Side-chain swaps in a minibinder designed against a DUF4286 domain-containing protein

A phenylalanine on a strand of the target, surrounded by binder side chains, was the most distinctive residue of the site. The target was a DUF4286 domain-containing protein from Sphingobacteriaceae, and the binder was a 65-residue miniprotein. All structures and effects on binding were computed rather than measured.

Target sequence: MVLYNITAIIEKPINDEWLKWINEEFIPRAMSSGSFTSNRLLRVLESPNEGITYCLQFVSDNADNYRHFKESFEPDIIKDLTSQFANRFVSFNSLMEFVD

Starting binder sequence: DVVPYTKKLPLGPGFEVEINFAVDDPNDPKAKKRIKKLLKALADNAPDLDEEAADRFKKFIESLQ

This is the structural model for those sequences.
Amino acid sequence: MVLYNITAIIEKPINDEWLKWINEEFIPRAMSSGSFTSNRLLRVLESPNEGITYCLQFVSDNADNYRHFKESFEPDIIKDLTSQFANRFVSFNSLMEFVD
Amino acid sequence: DVVPYTKKLPLGPGFEVEINFAVDDPNDPKAKKRIKKLLKALADNAPDLDEEAADRFKKFIESLQ
């Protein structure tokens, strides 16, 4: 079982717009791929810097289902995200495995 | 034109991340400064980076034009 984690930082003024887009576009499109069994959207607390930091997390049964999403669905989603929010957000992502 | 930037960046032994952002105008120094500020904040705030990984990420940011 693997976790796809996206850590993003955004500027405070776009928070409502970004959350709306994430909840209405990103998450539904990612889940519609069939690659993931669940998702979480978390706000990082106790951040030392300005901006708002989120972790958007997707659980997949295996790495093959994750790769299906990365290859077939994510490029269009990321294109739309970057077009909507250019200059105003940065993210990085990582893949993790559940231990035990 | 919006220019997307995706970079795979090694941050330690066996640890690699994929960074994503985009700029409206890559020739605008305000856009570059704004993105660098966000990247530095991300390096400090991200719960999935240890101190060594965060330092490596900050070195990448300093090399970024």

In the starting model, the binder's second strand lay alongside the target, with backbone hydrogen bonds from binder E18, N20 and A22 to target N93, S91 and N87, respectively. The binder's first helix covered target I9 and V90, and the loop after it helped enclose the phenylalanine, target F92. Each variant was made from and compared with the current lead, meaning the best design so far, which was initially the starting sequence.

The swaps E18->S and D24->N together gave a far poorer predicted binder. Binder E18 had formed a salt bridge with target K70 and hydrogen bonds with target N93, while sitting near the like charge of target E74. Binder D24, in a loop, had hydrogen-bonded to target N87. Both swaps removed a negative charge, but the variant could not be placed reliably on the target, and their effects could not be separated.

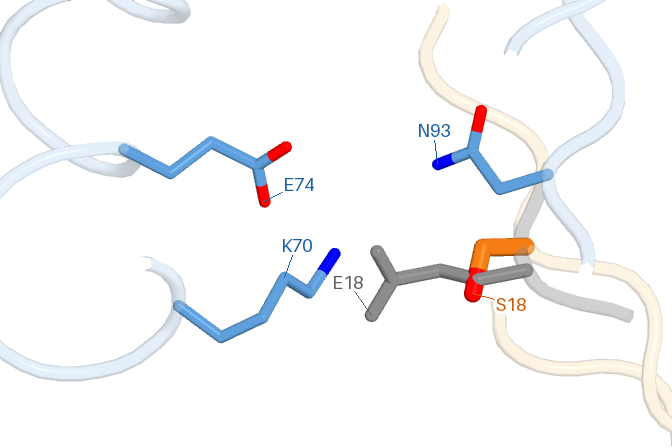
Binder E18->S near target K70, E74 and N93, with the old side chain in gray, the new one in orange and target residues in blue. Only one of the repeated predictions is pictured each time, with dashes for its possible hydrogen bonds; a bond that most other predictions lack is treated as absent in the text.

With E18->P and R34->I, the modelled interface deteriorated sharply, leaving no dependable binding geometry. Binder R34, on the first helix, had paired with target E11, so this variant removed the binder's side of both that salt bridge and the one to target K70. Proline also lacks a backbone amide hydrogen and may have disturbed the strand pairing.

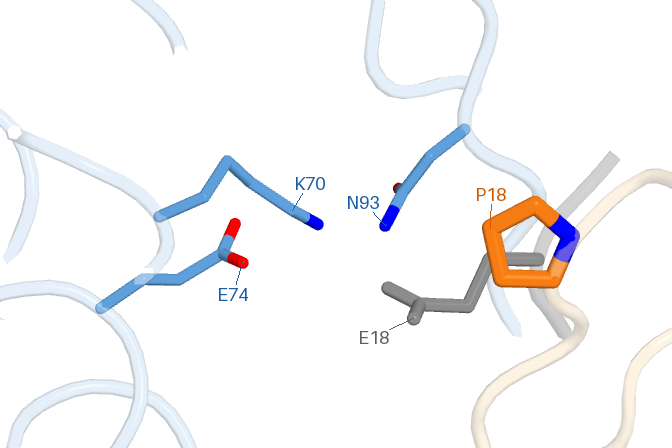
Binder E18->P beside target K70, E74 and N93.

The combination of E18->R and R34->P came out far behind in the prediction. Its position on the target was uncertain, but in the original arrangement arginine would have brought a positive charge to target K70, even if it suited target E74. Proline could not pair with target E11 and may also have distorted the helix.

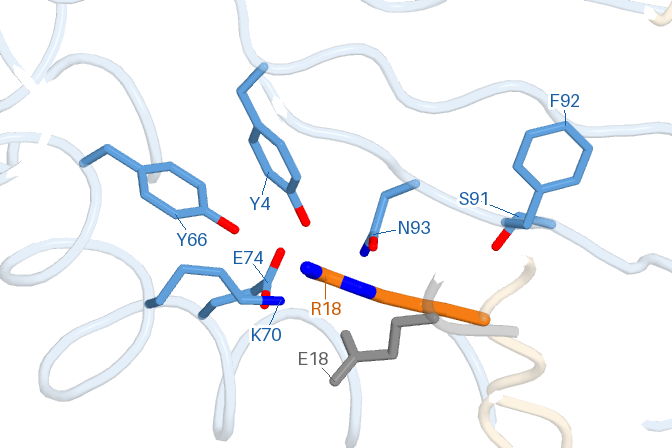
Binder E18->R, laid onto the earlier design's pose, with target Y4, Y66, K70, E74, S91, F92 and N93.

E18->V alone was predicted to weaken binding greatly, again without a trustworthy complex. Valine generally suits strands, but its side chain can neither pair with target K70 nor hydrogen-bond to target N93. This single swap suggested that the glutamate's polar contacts outweighed any repulsion from target E74, a reading consistent with the serine, proline and arginine variants.

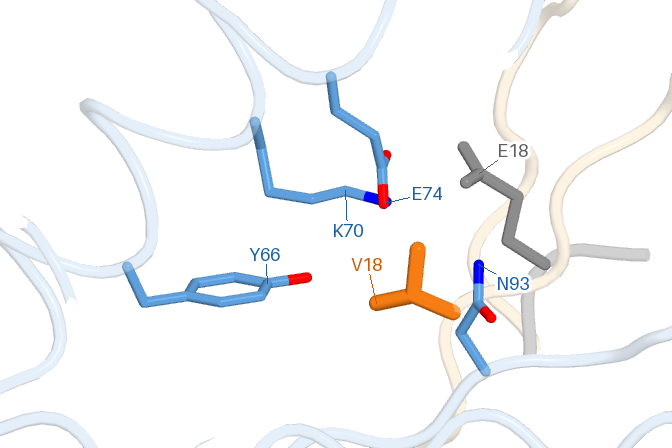
Binder E18->V with target Y66, K70, E74 and N93.

A variant carrying A22->L and D48->L was predicted to bind far worse, and its docking was unresolved. Binder A22 had rested against target T82 and A86, where leucine may have been too large. Binder D48, in the loop after the first helix, had touched target F92 and hydrogen-bonded to target N5 and T7, bonds that a leucine side chain cannot make. Either swap could have been responsible.

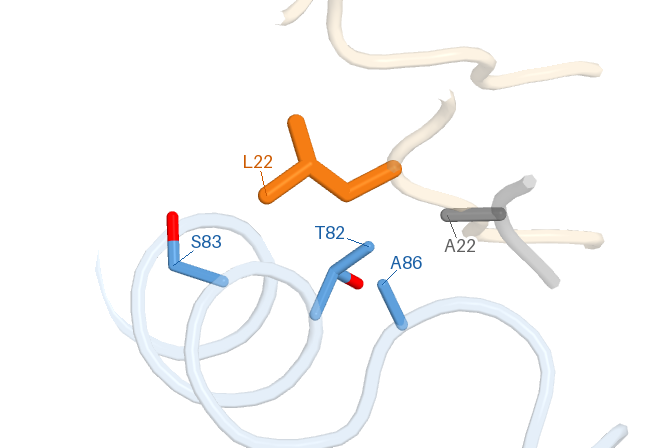
Binder A22->L next to target T82, S83 and A86.

I35->Y, on the first helix, made a poorer predicted binder. Isoleucine had fitted against target N87 and V90, whereas tyrosine only grazed V90. Binder D24 also lost its backbone hydrogen bond to target N87, and binder F57 lost contact with target F92. The long aromatic side chain probably fitted poorly and shifted the surrounding interface.

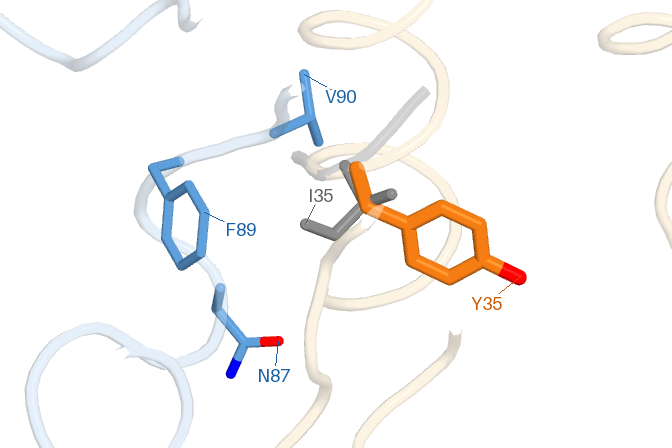
Binder I35->Y with target N87, F89 and V90.

When D24->N was combined with L42->P, the design fell far behind in the prediction and had no reliable placement. Binder L42 had reached from the first helix onto target T7, A8, I9, V90, S91 and F92. Proline would be expected to cover less of this largely nonpolar patch and to disrupt the helix, although the altered side chain facing target N87 may also have contributed.

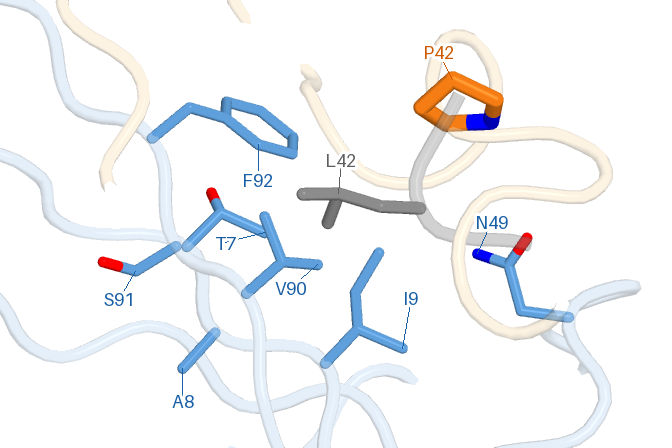
Binder L42->P among target T7, A8, I9, N49, V90, S91 and F92.

L38->S was predicted to weaken binding. One helical turn from binder L42, this leucine had contacted target I9, R88, F89 and V90, of which serine retained only V90. A new contact between binder F15 and target S94 apparently did not make up for the lost hydrophobic coverage.

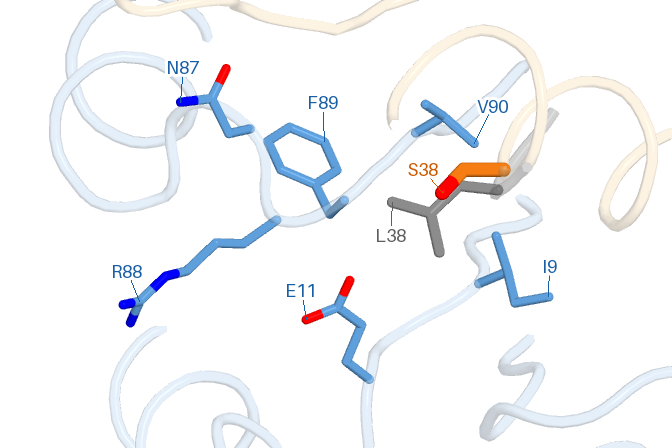
Binder L38->S facing target I9, E11, N87, R88, F89 and V90.

V23->I, on the second strand, left predicted binding essentially unchanged and was not kept. Valine and isoleucine both only brushed target A86 and N87, so the extra carbon seemed to find no useful surface.

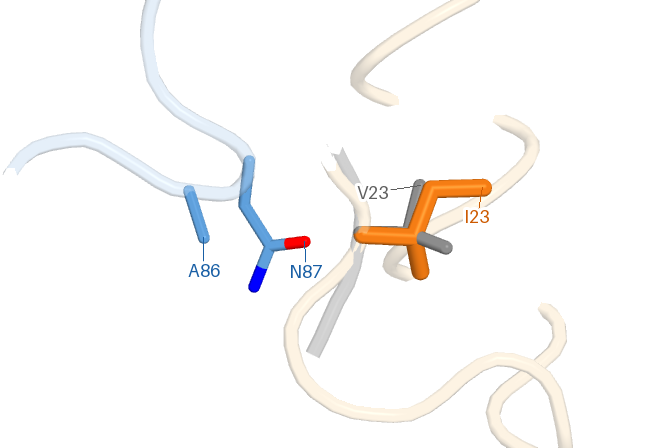
Binder V23->I beside target A86 and N87.

After A46->N, the modelled interface deteriorated. The loop alanine had sat against target F92, whereas asparagine made only glancing contact with target T7 and F92. Nearby, binder P47 lost contact with target C55, and binder D48 lost its hydrogen bonds to target N5 and T7. The larger, polar residue probably displaced the loop, at a cost not offset by new contacts from binder L11 to target F92 and binder K37 to target E50.

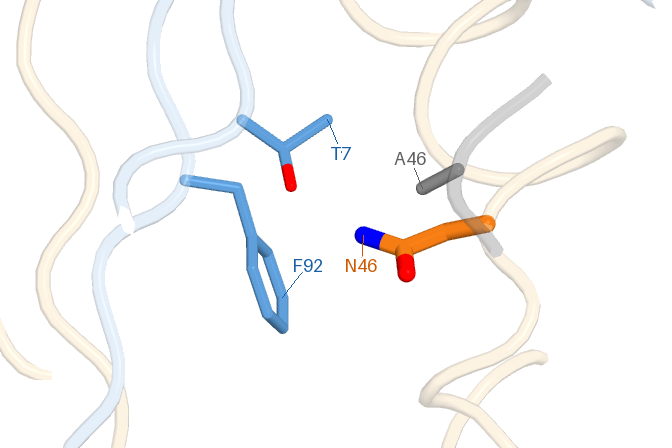
Binder A46->N near target T7 and F92.

The R34->T variant came out about level in the prediction and was not carried forward. Threonine gave up the salt bridge to target E11 and scarcely reached that residue or target N87. This ion pair therefore appeared dispensable, perhaps because water competed well for both charges.

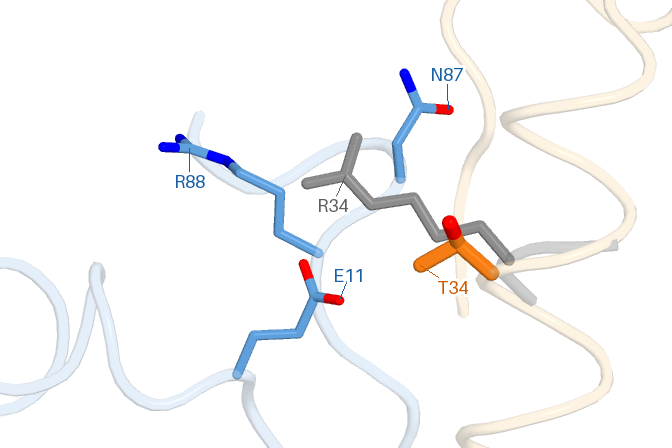
Binder R34->T with target E11, N87 and R88.

Together, F21->M and V23->Q on the second strand produced a poorer predicted binder, and the starting design remained the current lead. Methionine kept the phenylalanine's contact with target V90, glutamine stayed at the fringe near target N87, and binder E18 gained a backbone hydrogen bond to target N93. These contacts did not explain the decline.

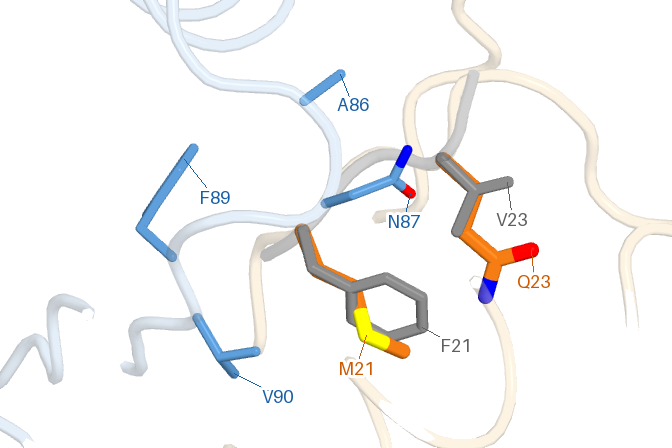
Binder F21->M and V23->Q alongside target A86, N87, F89 and V90.

The helix swaps A31->Q and L42->Y were predicted to weaken binding severely, and no credible complex emerged. Binder A31 had been only marginally in touch with target N87, whereas binder L42 had been closely fitted against the target's strands. Crowding by tyrosine was a plausible cause, but as with proline at this position, a second swap prevented a firm assignment.

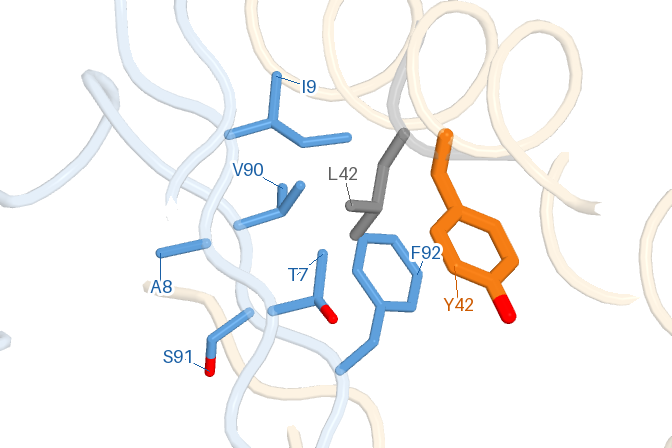
Binder L42->Y over target T7, A8, I9, V90, S91 and F92.

A31->D came out ahead in the prediction and became the current lead. Where alanine had hardly reached target N87, aspartate lay against it and formed a hydrogen bond, as suits a carboxylate beside an asparagine. Binder R34 also gained contact with target N87, and binder N20 with target I78. The new bond may have helped seat this part of the helix on the target loop.

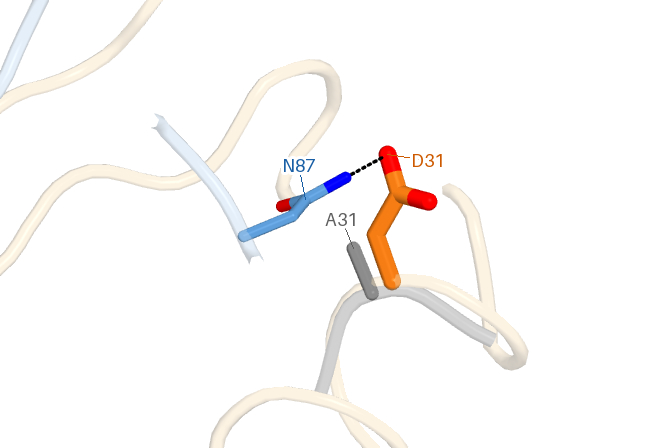
Binder A31->D beside target N87.

Adding T6->R and D24->E gave a far better predicted binder, which took over as the current lead with D31 retained. Threonine, on the binder's first strand, had made no persistent target contact. Arginine formed a salt bridge with target E74 and lay against target I78, despite the nearby positive charge of target K70. Glutamate at binder position 24 preserved the interactions with target N87 and additionally touched target A86. Binder N20 gained hydrogen bonds to target S91 and N93, while binder K37 lost a salt bridge to target E50. The contacts changed more at position 6, but this variant could not apportion the gain between the swaps.

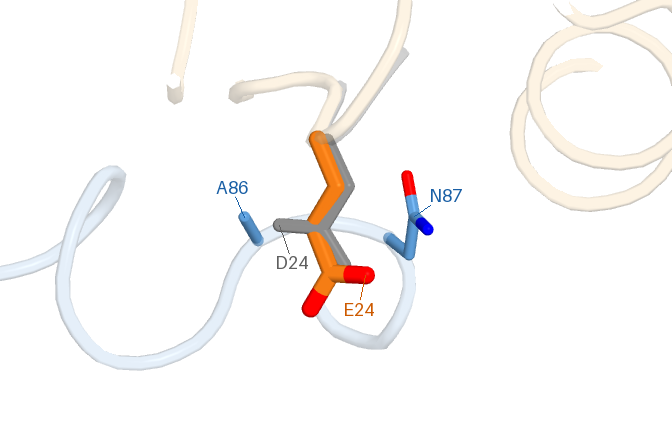
Binder D24->E next to target A86 and N87.

With R6->T and K8->P, the design was predicted to bind far worse than the current lead. The restored threonine lacked the salt bridge to target E74 and only skimmed target I78, and binder N20 lost a hydrogen bond to target S91. Neither lysine nor proline at binder position 8 engaged the target consistently, but proline may have deformed the first strand, so the loss could not be assigned to the arginine alone.

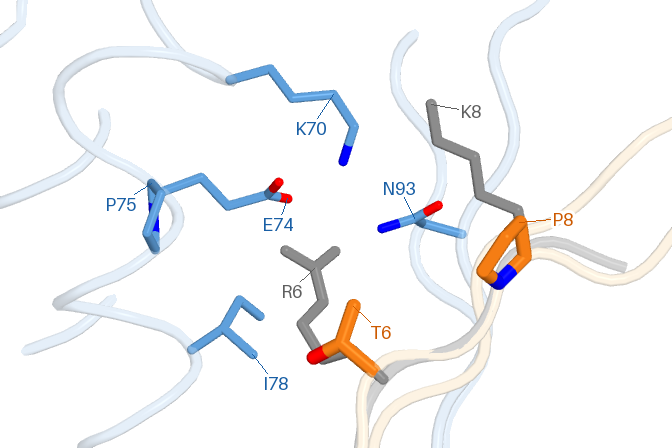
Binder R6->T and K8->P with target K70, E74, P75, I78 and N93.

R6->Y on its own came out far behind in the prediction and was not kept. Tyrosine made no lasting contact with the target. Binder N20 lost hydrogen bonds to target S91 and N93, and binder V2 lost contact with target S83. Bulk alone thus seemed insufficient here, which supported a role for arginine's positive charge and flexible reach toward target E74.

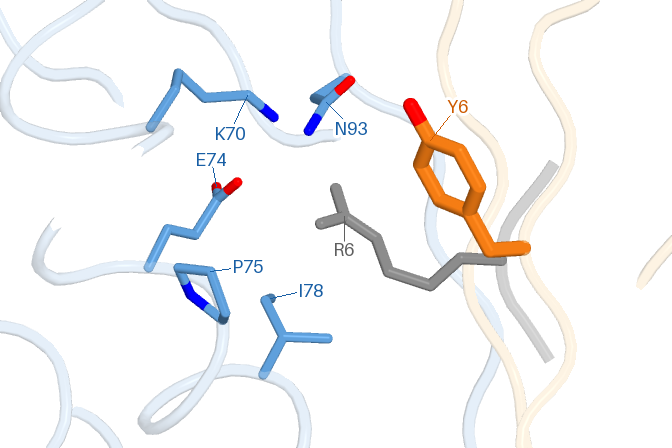
Binder R6->Y with target K70, E74, P75, I78 and N93.

The best design overall carried T6->R, D24->E and A31->D. It was predicted to bind far better than the starting design, and its interface was modelled with confidence.

Final binder sequence: DVVPYRKKLPLGPGFEVEINFAVEDPNDPKDKKRIKKLLKALADNAPDLDEEAADRFKKFIESLQ

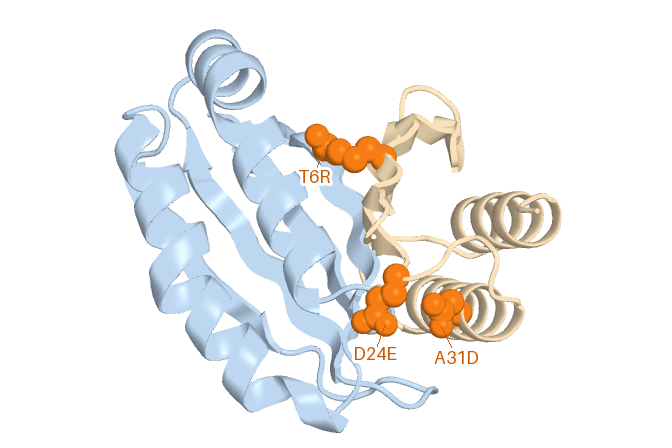
The whole final complex, with the target in pale blue, the binder in pale orange and side chains that differ from the start as orange spheres.

The predictions favored a binder strand paired with the target backbone at N87, S91 and N93, next to a helix bearing aliphatic side chains. Binder I35, L38 and L42 covered the patch around target I9 and V90, while a small residue at binder position 46 suited target F92 and appeared to keep binder D48 within reach of target N5 and T7. Around this core, the predictions favored glutamate at binder position 18 for target K70, arginine at position 6 for target E74, and aspartate at position 31 for target N87. Glutamate at binder position 24 also bonded to that asparagine, although its own contribution was not isolated, and positions 23 and 34 tolerated isoleucine and threonine, respectively. The predictions disfavored replacing binder E18 or R6, shrinking L38 to serine, and enlarging I35 or A46. Prolines within the binder's strands or first helix, and bulkier residues at positions 22 and 42, also accompanied large predicted losses, though always alongside another swap.